Target, the bacterial heavy-metal-associated domain protein and putative copper metallochaperone CopZ: MIFEVANIECQNCANTIKNALCDDFGDISIDFSFNPRRLSVELKDDEIEAFKDALSDLGFEVLGQIKP

Starting binder, a 126-residue nanobody (VHH): QVQLVESGGALVQPGGSLRLSCAASGFTYGPIAMRWYRQAPGKEREWVAAIIIRNSFTTYEDSVKGRFTISRDDARNTVYLQMNSLKPEDTAVYYCAALEVFFDSSYGGPYVYLHWGQGTQVTVSS

Modelled complex:
Amino acid sequence: MIFEVANIECQNCANTIKNALCDDFGDISIDFSFNPRRLSVELKDDEIEAFKDALSDLGFEVLGQIKP
Amino acid sequence: QVQLVESGGALVQPGGSLRLSCAASGFTYGPIAMRWYRQAPGKEREWVAAIIIRNSFTTYEDSVKGRFTISRDDARNTVYLQMNSLKPEDTAVYYCAALEVFFDSSYGGPYVYLHWGQGTQVTVSS
Repeated sequence: MIFEVANIECQNCANTIKNALCDDFGDISIDFSFNPRRLSVELKDDEIEAFKDALSDLGFEVLGQIKP
Repeated sequence: QVQLVESGGALVQPGGSLRLSCAASGFTYGPIAMRWYRQAPGKEREWVAAIIIRNSFTTYEDSVKGRFTISRDDARNTVYLQMNSLKPEDTAVYYCAALEVFFDSSYGGPYVYLHWGQGTQVTVSS
């Protein structure tokens, strides 16, 4: 699934997100060719709110979801 | 100063159970996640389980699902790993870890630090 995420300004922000959450939620990729940036991750239905909450604790807010 | 102190490691027979504890203190902002990792002799340290503090969501590595349960006691500031149906391949040093988020205006955004305990030995052998 793909999220639009606020405030991912540079590779350091993307690295922070990956370093913080990849162990818990699996592989995360961020596409900087979009603004707002797009974050890709494979989540089960019961993981979605926990993931958004974890992003919010890191200071990054989900603005919406993009369907491929 | 963050301190994570694991306890409960022991020698058990296959099929046995253990409960590991991790007493945590000294956070600046508090952790956003608490985790268990393990490292078997000659292998890289691997992630085992996590609990997300805000909503108590738990997640597990595939090989331990249904056998291990991570939980937290907020009143005691302690994280547990209940390990059931133990197998010889579960033999490892088990580490508690805590993920804390910091903000630095000069950095332009948040960064994380993963705090580690000293580990507790679990041995599963007949």

The site was a largely helical surface with both acidic and hydrophobic patches. With each chain numbered sequentially, binder R35, Y37 and W47 met target D23 and D24, while binder R54 and N55 met target D53 and D57. Nonpolar side chains from the binder's CDR loops covered target A20, F25, L58 and F60. All structures and outcomes here are a model's predictions and were not verified by measurement.

Given R54K in CDR2, the binder was predicted to bind about as well as the starting design. Lysine, like arginine, rested against target D53 and formed a salt bridge with target D57, so either positive side chain appeared to serve. The starting design remained the current lead.

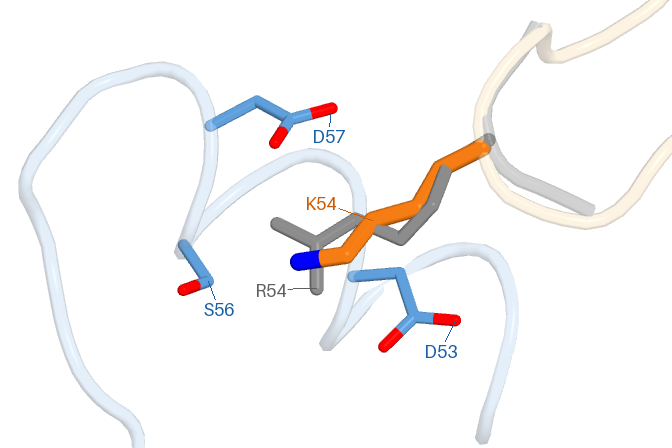
R54K, with the old side chain in gray, the new one in orange and target D53, S56 and D57 in blue. These views use one predicted model apiece and draw its polar contacts as dashes; only those that persist from model to model count as bonds in the text.

When G109Y was made in CDR3, predicted binding improved, and the variant became the current lead. Glycine had made no lasting contact, whereas tyrosine grazed target C13. So light a contact hardly explained the gain, and replacing a flexible glycine may also have steadied the loop.

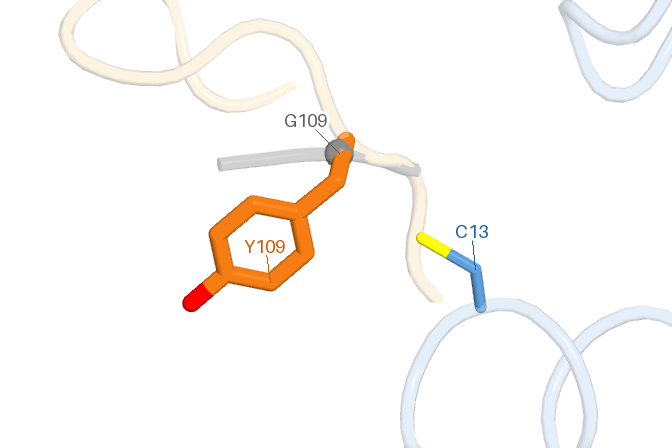
G109Y beside target C13.

Engineered into the current lead, Y113V left modelled binding about the same and was not kept. Neither side chain at this CDR3 position made a steady contact with the target. Binder P110 lost its contact with target L58, at no evident cost.

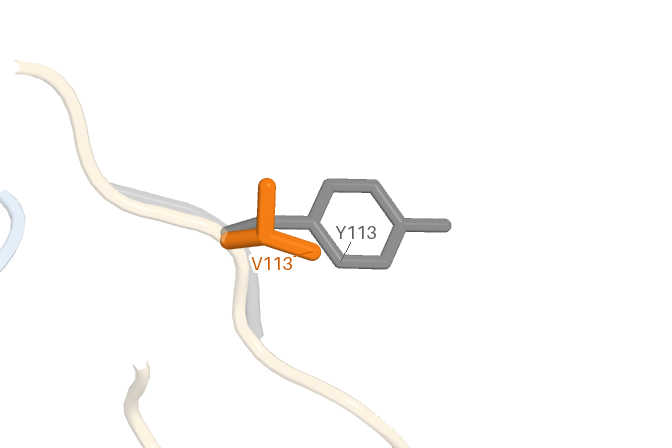
Y113V, with no target residue close enough to draw.

The R35H variant was predicted to bind far less strongly than the current lead. In CDR1, arginine had formed salt bridges with target D23 and D24 and a hydrogen bond to the backbone of target A20. The variant could not be placed reliably on the target. Histidine, shorter and mostly neutral, probably could not supply the reach and charge that this acidic patch favored.

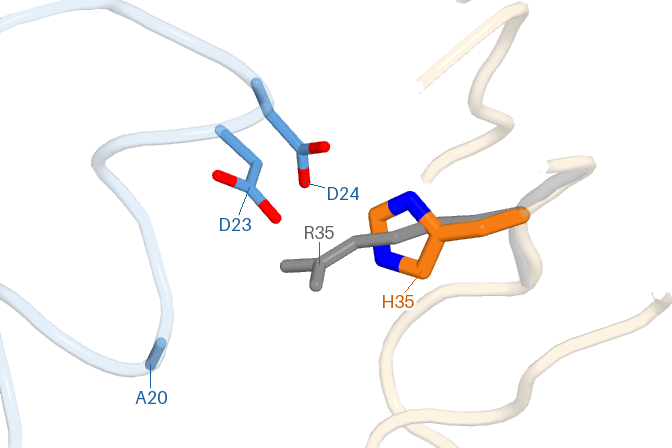
R35H laid onto the earlier design's pose, with target A20, D23 and D24.

The binder was altered by R54H, and its predicted grip stayed about as it was, so the lead did not change. Arginine had hydrogen-bonded to the backbone of target D53 and paired with the charge of target D57. Histidine lay against both and hydrogen-bonded to D57, suggesting that a suitable polar contact could stand in for the salt bridge.

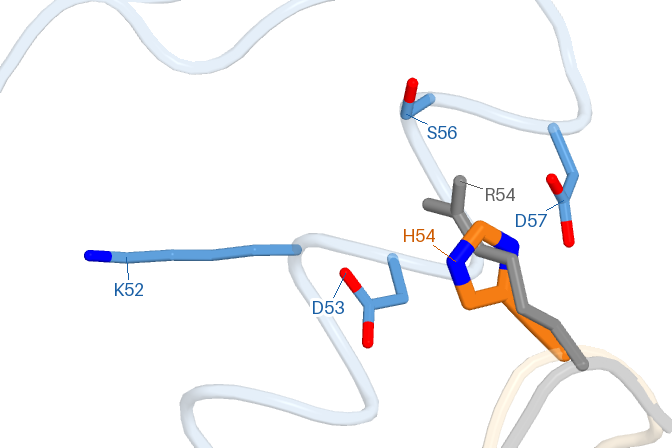
R54H with target K52, D53, S56 and D57.

With V101H, the binder was expected to bind far less avidly than the current lead. This CDR3 valine had sat against target L58, and the histidine variant yielded no dependable bound arrangement. A larger, more polar ring was probably a poor match for that hydrophobic contact.

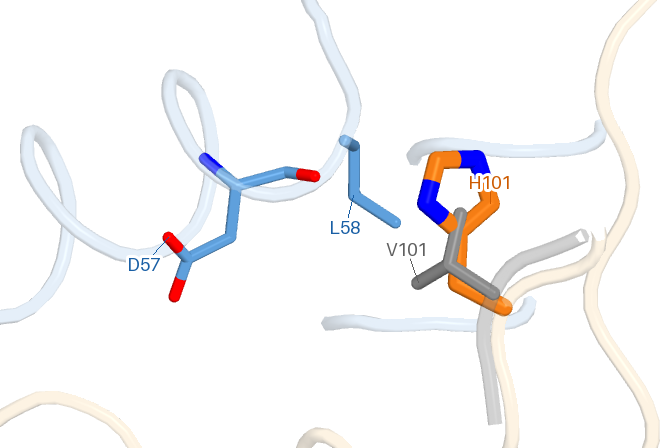
V101H near target D57 and L58.

Given I32N in CDR1, the binder showed little difference in predicted binding, and the change was dropped. Isoleucine had leaned on target D57 and L58, while asparagine only brushed D57. Elsewhere, binder V112 gained a contact with target N19 and binder P110 lost one with target L58. The packing at position 32 appeared dispensable.

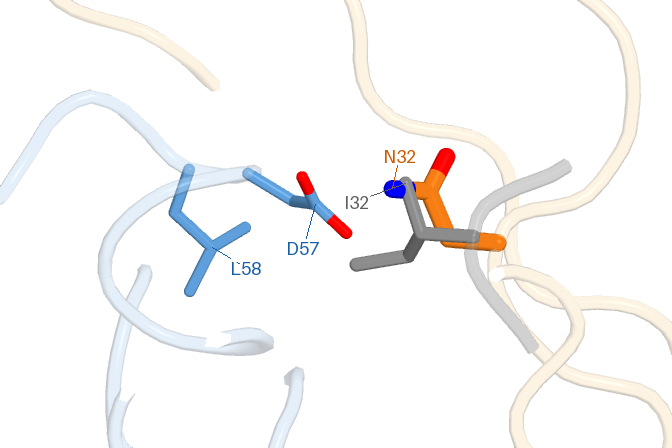
I32N beside target D57 and L58.

When R35N was made, the binder was computed to bind far worse than the current lead, and its position on the target became uncertain. Asparagine can form hydrogen bonds, but it is short and uncharged, and presumably could not replace arginine's links to target A20, D23 and D24.

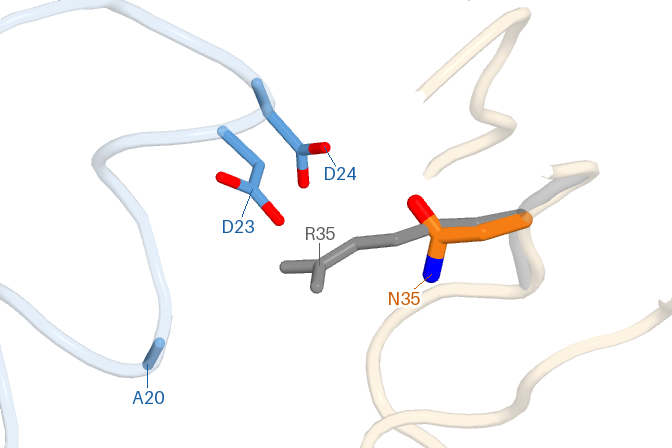
R35N laid onto the earlier design's pose, with target A20, D23 and D24.

Introduced into the current lead, Y107R tightened predicted binding and was carried forward alongside G109Y. Neither residue at this CDR3 position touched the target consistently. Binder Y37 gained packing against target D23, and binder P110 lost its contact with target L58. The contacts did not clearly explain the improvement, though an added positive charge may have attracted the acidic target from a distance.

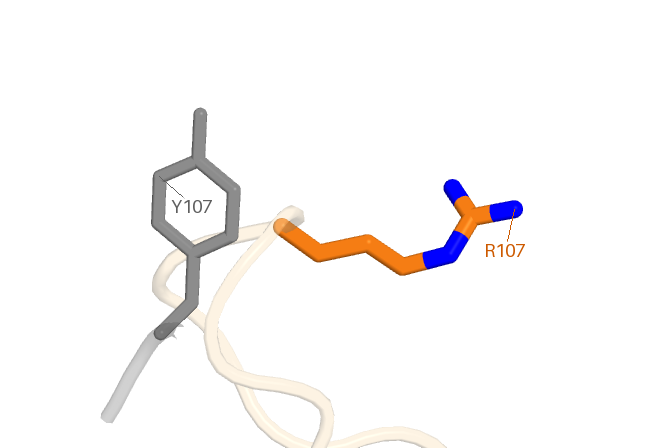
Y107R, with the old binder laid onto the new pose and no target residue near enough to draw.

The R54Y variant bound far less strongly than the current lead in the model. Tyrosine still lay against target D53, but lost both the hydrogen bond to its backbone and the salt bridge with target D57. Since the tolerated lysine and histidine had each kept a polar link to D57, losing that link was a plausible cause.

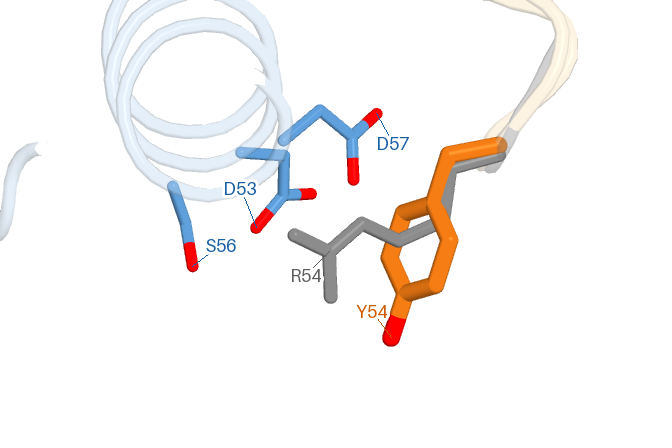
R54Y with target D53, S56 and D57.

The binder was altered by Y109T, which greatly loosened its predicted grip. In the current lead, the tyrosine rested on target N12, whereas threonine only skimmed target C13. Binder F103 also lost contact with target L58, and binder P110 lost its backbone hydrogen bond to target T16. The aromatic ring may therefore have helped seat the surrounding stretch of CDR3.

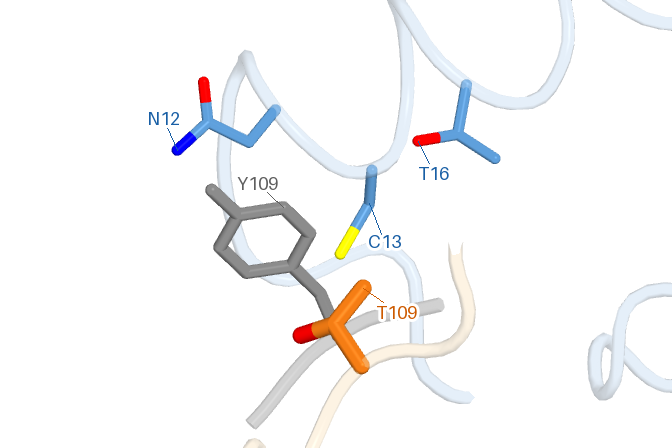
Y109T with target N12, C13 and T16.

The binder with T59Y was expected to bind less avidly than the current lead. Threonine in CDR2 had touched target D24; tyrosine added a hydrogen bond to it and reached target F25 and A50, while binder D62 gained a salt bridge with target K44. However, binder R35 lost its salt bridge with target D23, binder W47 its hydrogen bond to target D24, and binder I52 its packing on target F25. The bulky ring seemed to disturb its neighbours more than it helped.

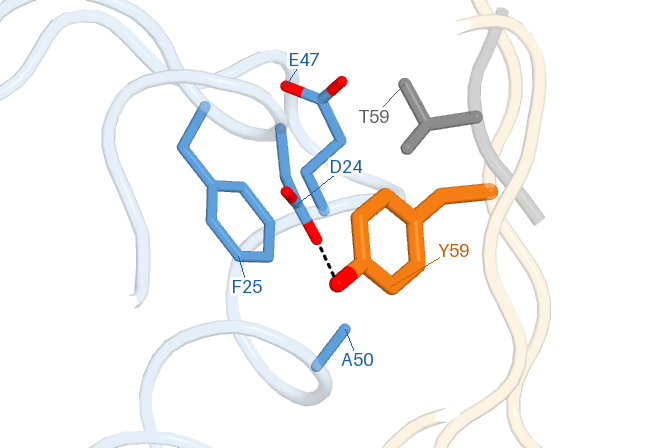
T59Y with target D24, F25, E47 and A50.

Given I52Y in CDR2, the binder was predicted to bind better, and this variant became the current lead. Isoleucine had reached only target F25. Tyrosine nestled against target L21, D24, F25 and A54 and hydrogen-bonded to D24. Fuller coverage of this largely hydrophobic patch apparently outweighed the loss of the salt bridge between binder R35 and target D23.

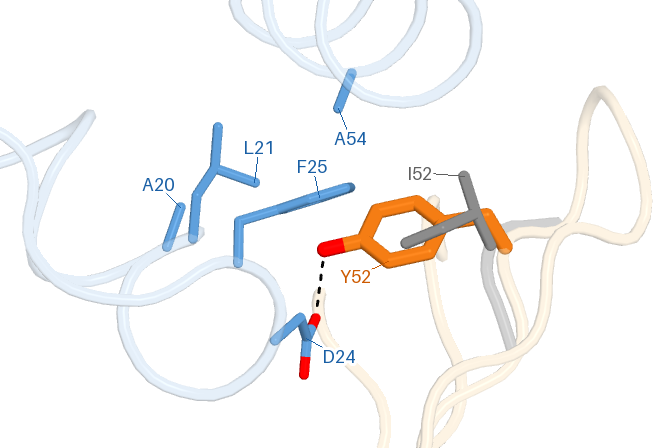
I52Y with target A20, L21, D24, F25 and A54.

When Y52T was made, modelled binding became far worse. Threonine kept none of the tyrosine's contacts, and binder T59 came away from target D24. Binder R35 regained its salt bridge with target D23 and binder F57 touched target D46, but these did not compensate. Threonine was probably too small to reach the patch around target F25.

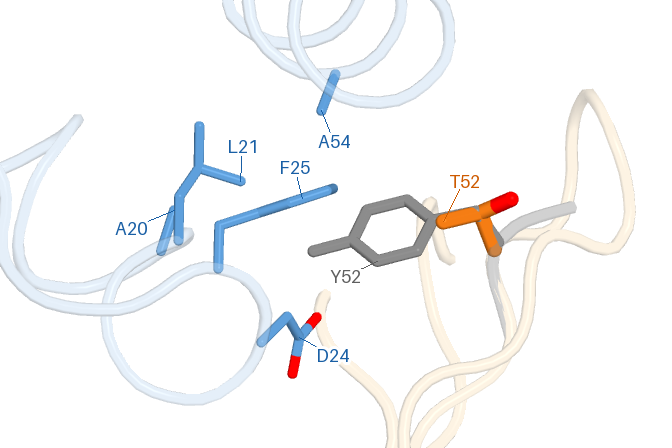
Y52T with target A20, L21, D24, F25 and A54.

Engineered into the current lead, which now also carried Y107R and I52Y, R35N again weakened predicted binding sharply. Arginine had held the backbone of target A20 and formed a salt bridge with target D24, whereas asparagine scarcely reached D24. Contacts between binder A50 and target D24, and between binder F103 and target L58, also disappeared. The gains elsewhere had evidently not made the arginine dispensable.

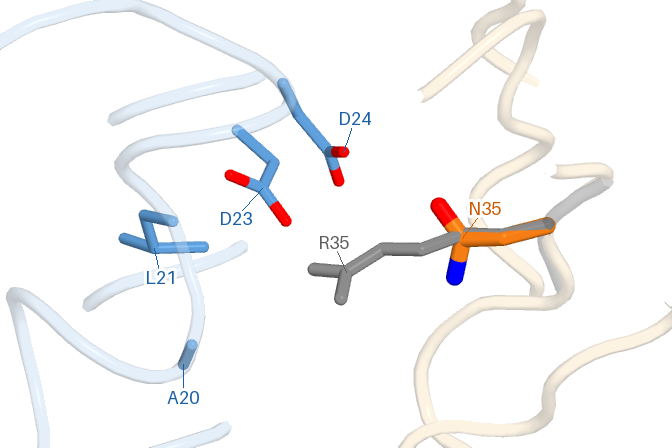
R35N with target A20, L21, D23 and D24.

The Y52F variant was computed to bind about as strongly as the current lead, which kept its tyrosine. Phenylalanine covered the same target residues, L21, D24, F25 and A54, without the hydrogen bond to D24. Binder A50 and T59 lost contact with target D24, while binder R35 regained its salt bridge with target D23 and binder R54 hydrogen-bonded to target S56. The ring seemed to matter more than its hydroxyl.

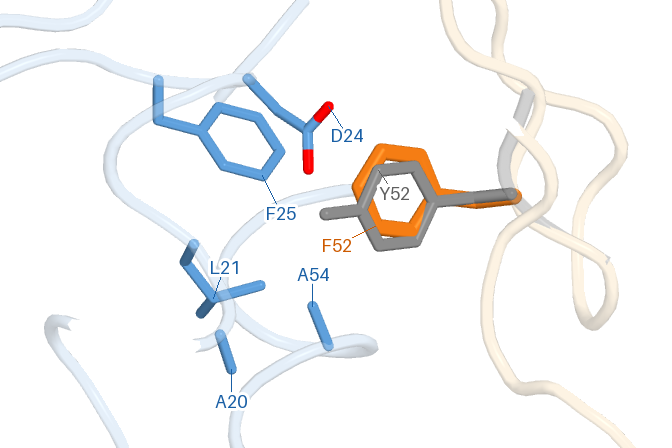
Y52F with target A20, L21, D24, F25 and A54.

The binder was altered by Y109L, and its predicted grip loosened. Leucine gave up the tyrosine's packing on target N12 for a glancing contact with target C13. Binder V112 gained a contact with target T16, but binder F103 left target L58, and binder P110 lost both its backbone hydrogen bond to T16 and its packing on target F60. Hydrophobic character alone seemed insufficient to hold the loop as tyrosine had.

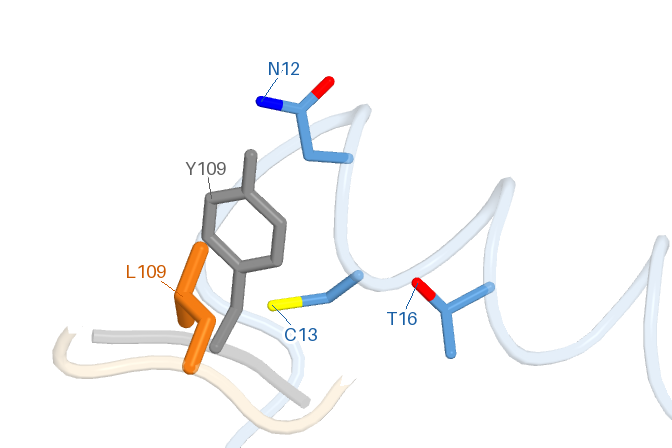
Y109L with target N12, C13 and T16.

The best design overall carried I52Y+Y107R+G109Y. It was predicted to bind far better than the starting nanobody, and its interface was modelled with confidence.

Final sequence: QVQLVESGGALVQPGGSLRLSCAASGFTYGPIAMRWYRQAPGKEREWVAAIYIRNSFTTYEDSVKGRFTISRDDARNTVYLQMNSLKPEDTAVYYCAALEVFFDSSRGYPYVYLHWGQGTQVTVSS

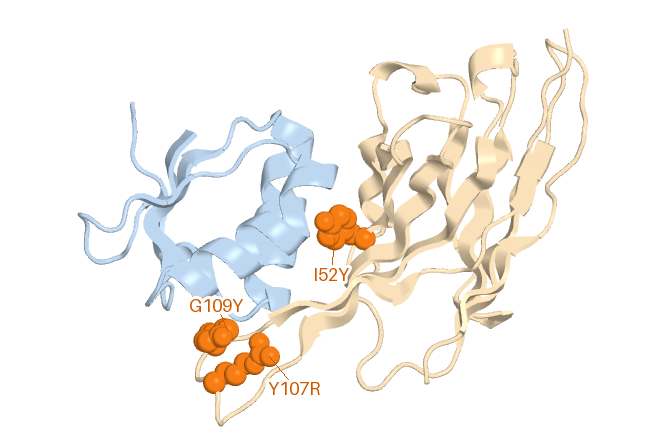
The whole final complex, with the target in pale blue, the binder in pale orange and the I52Y+Y107R+G109Y side chains as orange spheres.

The predictions favored a binder that met the target's acidic residues with positive or hydrogen-bonding side chains and covered the hydrophobic surface beside them. On the polar side, that meant arginine at binder position 35, facing target D24 and the A20 backbone, and arginine, lysine or histidine at 54 to engage target D57. Arginine was also preferred to tyrosine at 107, despite making no steady contact. For packing, they favored tyrosine or phenylalanine at 52 against target L21, F25 and A54, a compact nonpolar valine at 101 against target L58, and tyrosine at 109 beside target N12.

Binder positions 32 and 113 each tolerated the one change tried. The predictions argued against histidine or asparagine at 35, a small side chain at 52, tyrosine at 54 or 59, histidine at 101, and giving up the aromatic ring at 109.